User: Which surface of pyridoxamine 5'-phosphate oxidase from Actinomycetes does this 83-residue minibinder cover?

Target: MVVQKEFVERAHRIVWCTVATVGPDHRPRTRILHPLWEATDEAGSPAVEPAGGLVGWIVTRVTPVKVRHLAYSPYLSCSYWEPGHEVAVADCRAEWVSDTATRQRVWELYRDAPAPLGYDFWSVFPDGPAPGRGASRPGLRSAGSEATGATREGRESQPRDRRAGGAAFNRESPSLLRLTPYRLRLTDVETLSGRKEPLAWP

Starting binder: SPVFSFVLRFISSSDDDDDDDGGGGEEAREARLRLKIKLTVLYFNLKEDLQDAEDEDNSEEAKEEIREEYEERFENVIEDYLQ

Backbone model:
Amino acid sequence: MVVQKEFVERAHRIVWCTVATVGPDHRPRTRILHPLWEATDEAGSPAVEPAGGLVGWIVTRVTPVKVRHLAYSPYLSCSYWEPGHEVAVADCRAEWVSDTATRQRVWELYRDAPAPLGYDFWSVFPDGPAPGRGASRPGLRSAGSEATGATREGRESQPRDRRAGGAAFNRESPSLLRLTPYRLRLTDVETLSGRKEPLAWP
Amino acid sequence: SPVFSFVLRFISSSDDDDDDDGGGGEEAREARLRLKIKLTVLYFNLKEDLQDAEDEDNSEEAKEEIREEYEERFENVIEDYLQ
């Protein structure tokens, strides 16, 4: 619990991490992503691979390299670094999650997290239900058809039209990765100098 | 592109430099920080899309279409913030 709590605090303060995946040619690829971490409920969970009470979420697009790599090997590593040289690393098993209820819950976690960690990712990725029930997305085409109540919500031209796909809505939408950590490591200048023990789990 | 230049300056700015304390400034500061994170997400998505396009040997024209798409996405996020 101590290592997991310190990991979450540090990760949420740094916000951005480098995420590494490995493909069938044994070559890695990295990208910068924005995970959100929370404690798991071990008491009622049918967790197959316990993460020491920690789960991570990544809202990310289904992009070709990332999909091919994770289909080959479901493991990834998240490495956080910031100029003060605090480092946090989580090695995880990842799985794509398509369940609508889980996607909604994770959006609420991101929406409700304090800035700069939190944001409304559906406002950046135009898919799925809007939280306000204002139907801003389905009615935005009709915004050009009604001259009343003209609002800034006129995101008139639909991105999926630009993408030229009737089913492109799912391709542009964020997808969700669930991360189950199996190894955590935290270091800083004090641990490198020997003034403090490195935090490790297990 | 003036949009790209603005975005790069904005996401590179220090959070402390924008601390203007004026009573209702906390809501404005919160909104600005949320704008910054949204633009930063789009910036990193753009980088990934361009790298994927290069890996697929896409033309410079195809890469330019990607940049144009993200310019529009940046503009939409900024326009929503200015509301």

Model: Its third helix lies across a hydrophobic patch formed by target Trp16, Ile32, Tyr119, Val124 and Phe125, then meets a basic stretch formed by target Arg29, Arg31, Arg61, Lys66 and Arg68. All structures and effects of changes here come from computational prediction, not measurement.

User: With the starting binder as baseline, can the p.Asn45Glu + p.Asp52Met mutant out-bind it?

Model: No, it is predicted to fall far short. Binder Asn45 rests against target Arg61 and makes a backbone hydrogen bond with it, while binder Asp52 only grazes the target. The mutant cannot be placed reliably, so its contacts are unknown, and neither change can be blamed alone.

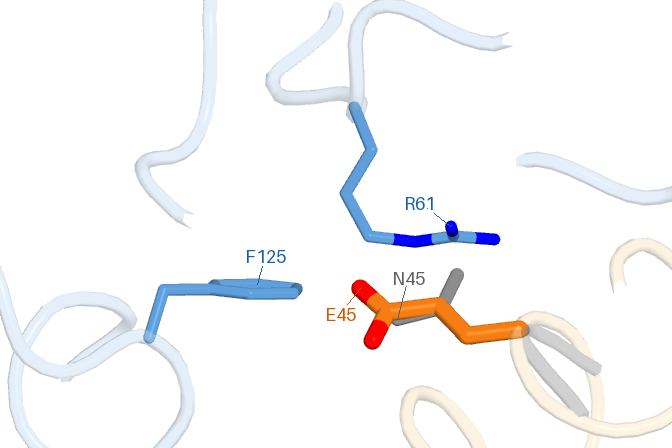
Close-up of p.Asn45Glu overlaid on the earlier pose, with the old side chain gray, the new one orange, and target Arg61 and Phe125 blue. Here and below, any dashes link polar atoms that lie close in one sampled model; the text counts only contacts that most of the models share.

User: What happens to predicted affinity with p.Glu30Asp + p.Glu79Asp?

Model: It holds steady, so the baseline stays. Either acid at binder position 30 just brushes target Ala115. Shortening binder Glu79 removes its salt bridge to target Arg155, while the pose shifts and binder Arg34 settles against target Ala115. That bridge appears dispensable.

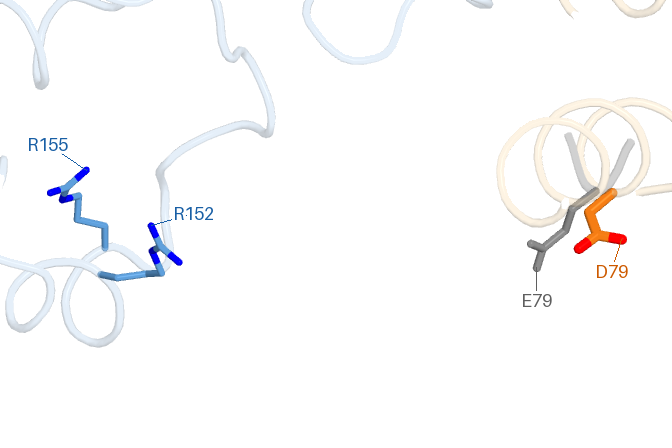
Close-up of p.Glu79Asp with target Arg152 and Arg155.

User: Is p.Asp52Glu a poorer binder than the baseline?

Model: No, it is predicted to be equivalent, and is not kept. The longer acid reaches target Pro64 and Val65, hydrogen bonding to the latter's backbone. Binder Arg34 and Lys38 lose contacts further along the helix, which may cancel the gain.

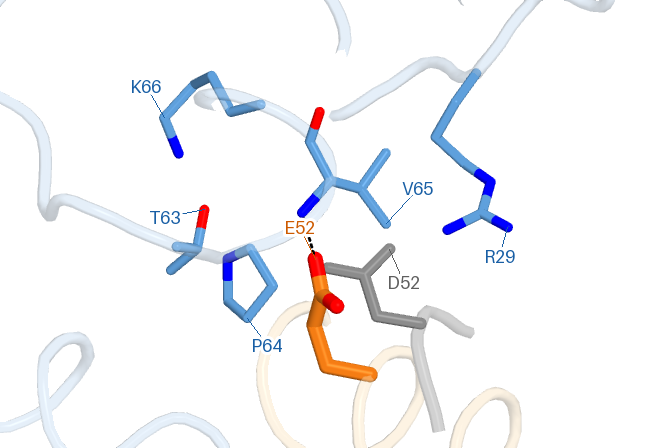
Close-up of p.Asp52Glu with target Arg29, Pro64 and Val65.

User: Can p.Glu72Ala out-bind the baseline?

Model: No, the prediction is a tie. Neither residue at this fourth-helix position holds a lasting target contact. The pose shifts and binder Arg34 loses its hydrogen bond to the target Arg111 backbone, at no evident cost.

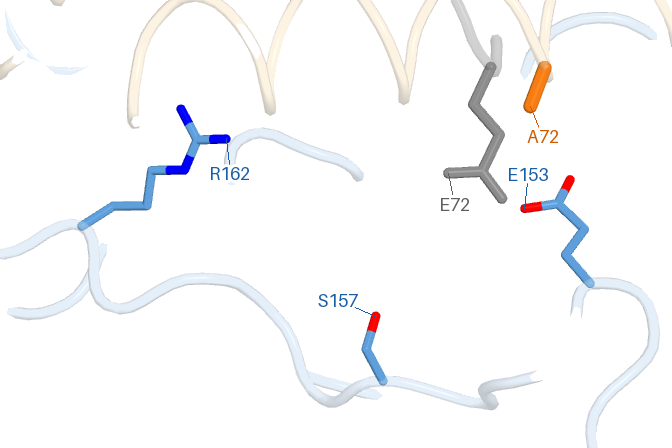
Close-up of p.Glu72Ala with target Glu153, Ser157 and Arg162.

User: How does predicted affinity respond to p.Thr40Gln?

Model: It rises, and this mutant becomes the baseline. Binder Thr40 lies against target Trp16; glutamine keeps that contact and adds a hydrogen bond, plausibly because its longer amide side chain can reach a polar partner. The pose also shifts, with binder Asn45 gaining a hydrogen bond to target Arg61 and binder Arg34 losing one to target Arg111.

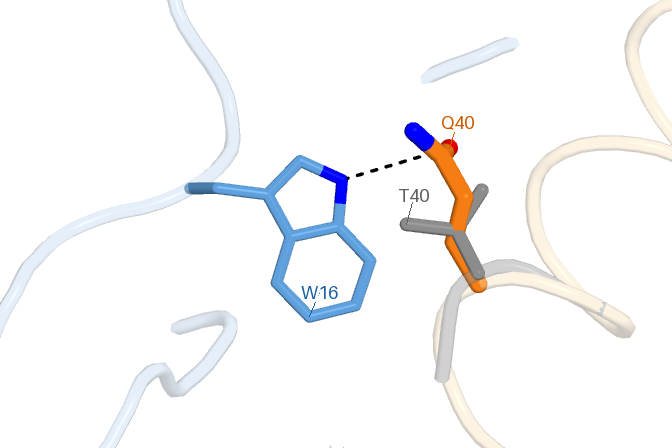
Close-up of p.Thr40Gln with target Trp16.

User: Does p.Asp52Pro + p.Tyr70Gln make a poorer binder than this baseline?

Model: Yes, a far poorer one in the prediction, with no trustworthy placement. In the baseline, binder Asp52 forms a salt bridge with target Arg29 and touches target Val65, while binder Tyr70 skims target Arg61. Proline removes the charge and probably distorts the binding helix, though its effect is not separated from the other change.

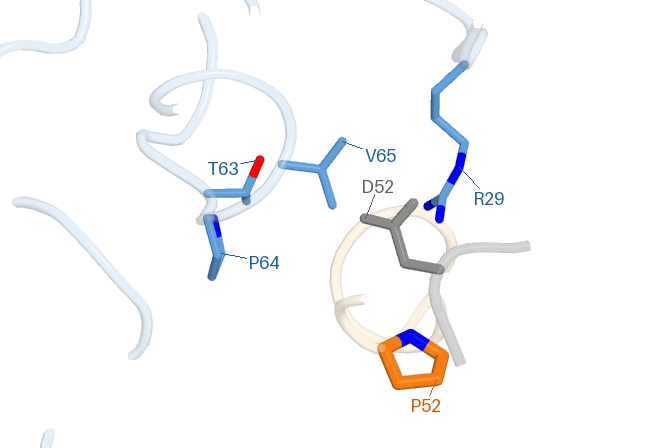
Close-up of p.Asp52Pro with target Arg29, Pro64 and Val65.

User: Can p.Tyr70Thr + p.Arg73Glu bind more tightly than the baseline?

Model: No, it is modelled as a tie. Binder position 70 loses its faint contact, and position 73 trades a salt bridge with target Glu172 for one with target Arg61. In the shifted pose, binder Asn45 and Glu48 each lose a bond to that arginine, so the new acid may merely replace other partners.

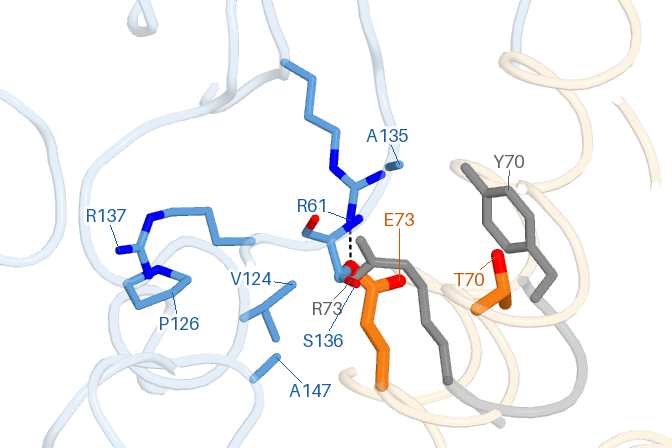
Close-up of p.Tyr70Thr + p.Arg73Glu with target Arg61, Val124 and Pro126.

User: Describe the effect of p.Asn45Gln + p.Asp49Glu on predicted affinity.

Model: It rises, and both changes join p.Thr40Gln in the baseline. Like the asparagine, binder Gln45 lies against target Arg61 and Phe125, but its hydrogen bonds now go to target Thr60 and the Arg61 backbone. Binder Glu49 preserves the aspartate's salt bridge to Arg61. That arginine loses binder Glu48 as a partner but gains binder Glu69 and Tyr70. The extra methylene in each side chain may give a better reach with the same chemistry, but neither change can take the credit alone.

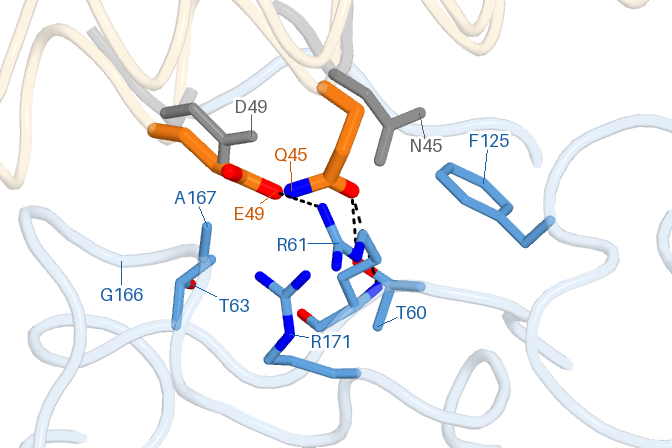
Close-up of p.Asn45Gln + p.Asp49Glu with target Thr60, Arg61 and Phe125.

User: Is p.Ile37Val a weaker binder than that baseline?

Model: No, its computed binding is equivalent, and isoleucine stays. Binder Ile37 touches target Trp16, His34 and Tyr119, whereas the smaller valine retains only Tyr119. The contacts do not explain why this loss is tolerated.

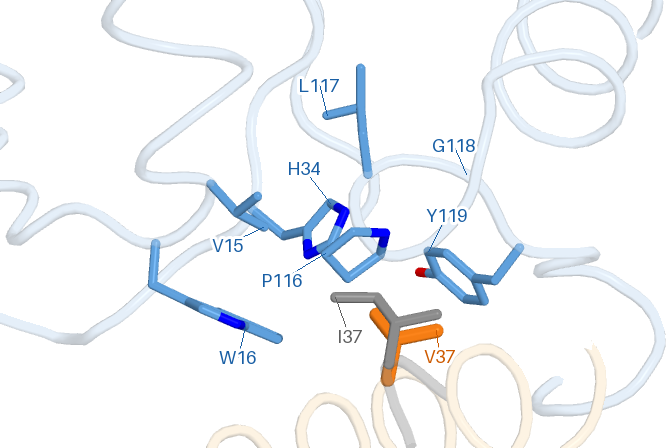
Close-up of p.Ile37Val with target Trp16, His34 and Tyr119.

User: Can p.Asp55Tyr out-bind the baseline?

Model: No, it is predicted to tie. Binder Asp55 forms a salt bridge with target Arg29. Tyrosine instead leans on target Arg29 and Val65 and hydrogen bonds to target Asp25, apparently an even exchange.

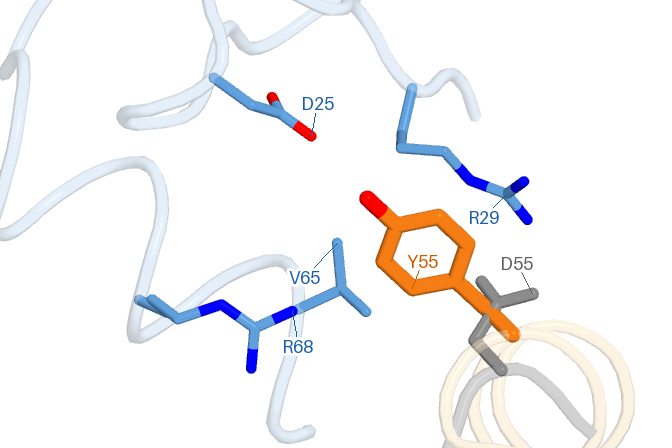
Close-up of p.Asp55Tyr with target Asp25, Arg29 and Val65.

User: What does p.Glu65Ala + p.Arg73Leu do to predicted affinity?

Model: It stays level, although the pose shifts. Binder position 65 has no stable target contact either way. Binder Arg73 touches target Phe125 and pairs with target Asp127, but sits near the positive charge of target Arg61. Leucine only grazes target Arg61 and Val124, so lost attraction may balance relieved repulsion.

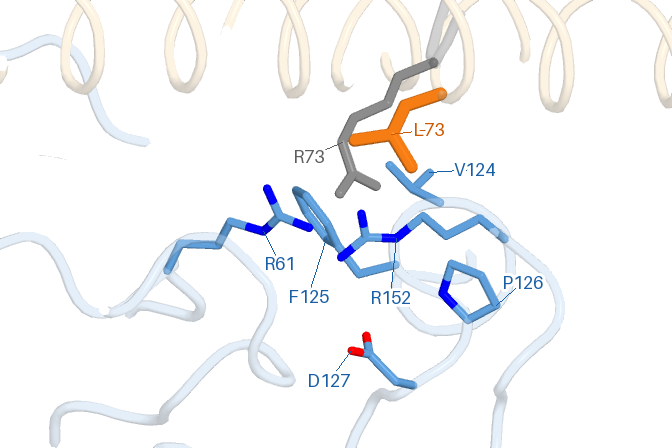
Close-up of p.Arg73Leu with target Arg61, Val124, Phe125 and Asp127.

User: Is p.Glu65Ala alone a poorer binder than the baseline?

Model: No, it is expected to bind about equally. Neither glutamate nor alanine engages the target consistently here, which suggests this charge contributes little.

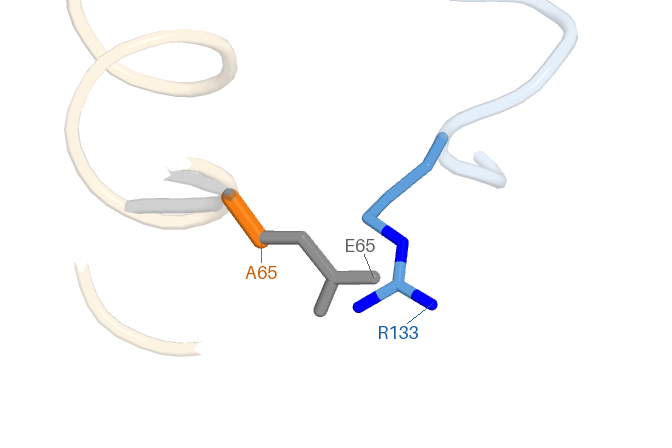
Close-up of p.Glu65Ala with target Arg133, the old binder overlaid on the new pose.

User: Can p.Arg73Tyr beat the baseline?

Model: No, the two tie in predicted binding. Tyrosine gives up the arginine's contacts with target Phe125 and Asp127 and only brushes target Arg61. Again, removing the like-charge repulsion may compensate.

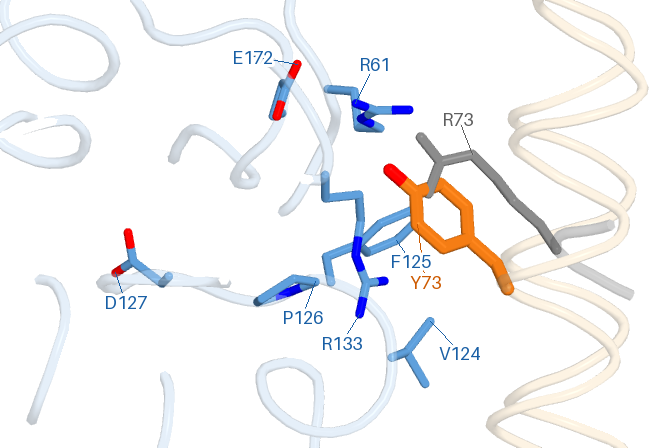
Close-up of p.Arg73Tyr with target Arg61, Phe125 and Asp127.

User: Describe predicted affinity after p.Glu65Ala + p.Leu82Asn.

Model: It holds steady. Both positions are on the binder's fourth helix and lack persistent target contacts before and after, so the interface probably feels little of either change.

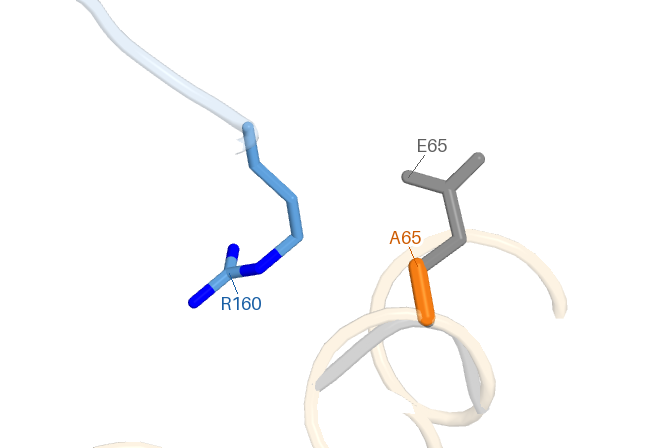
Close-up of p.Glu65Ala with target Arg160, the old binder overlaid on the new pose.

User: Does p.Arg73Phe bind more poorly than the baseline?

Model: No, it is modelled as equivalent, and the baseline stands. The ring nestles against target Arg61, Phe125 and Pro126, and binder Gln51 picks up target Arg29. The salt bridge to target Asp127 disappears along with the repulsion from Arg61, and these effects seem to even out.

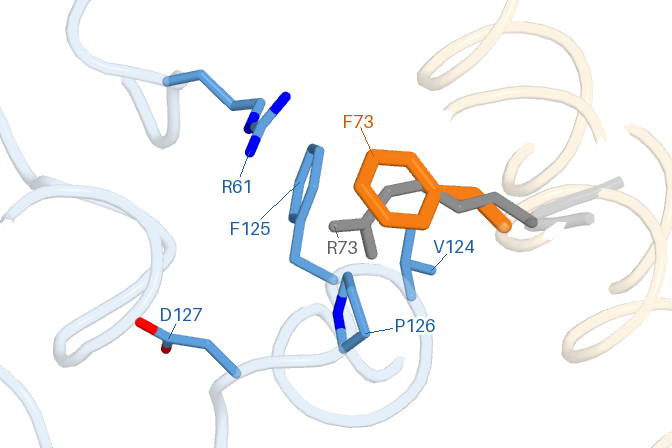
Close-up of p.Arg73Phe with target Arg61, Phe125, Pro126 and Asp127.

User: Which design comes out best overall?

Model: The p.Thr40Gln + p.Asn45Gln + p.Asp49Glu mutant, which has a confidently modelled interface and is predicted to bind better than the start.

Final binder: SPVFSFVLRFISSSDDDDDDDGGGGEEAREARLRLKIKLQVLYFQLKEELQDAEDEDNSEEAKEEIREEYEERFENVIEDYLQ

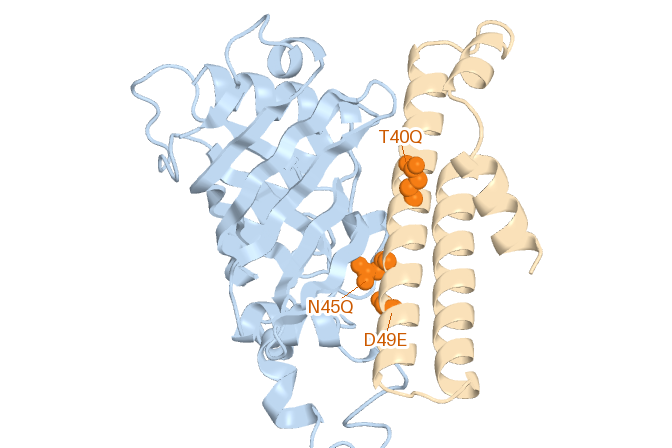
The whole final complex, with the target pale blue, the binder pale orange, and side chains that differ from the start as orange spheres.

User: What does this target want from a binder?

Model: The predictions favor an intact helix with a hydrophobic section followed by an acidic one. Binder Ile37, Val41, Leu42 and Phe44 cover the patch around target Trp16, Tyr119 and Phe125, with valine tolerated at 37, while binder Arg34 hydrogen bonds to the neighboring target loop. Acids at binder positions 48, 49, 52, 55 and 56 match the basic stretch, though tyrosine also serves at 55.

The predicted gains come from longer polar side chains: binder Gln40 against target Trp16, and binder Gln45 with Glu49, as a pair, around target Thr60 and Arg61. Changes on the fourth helix bring no predicted gain. The combinations to avoid are binder Glu45 with Met52, and Pro52 with Gln70, the latter probably because proline disrupts the helix that carries the interface.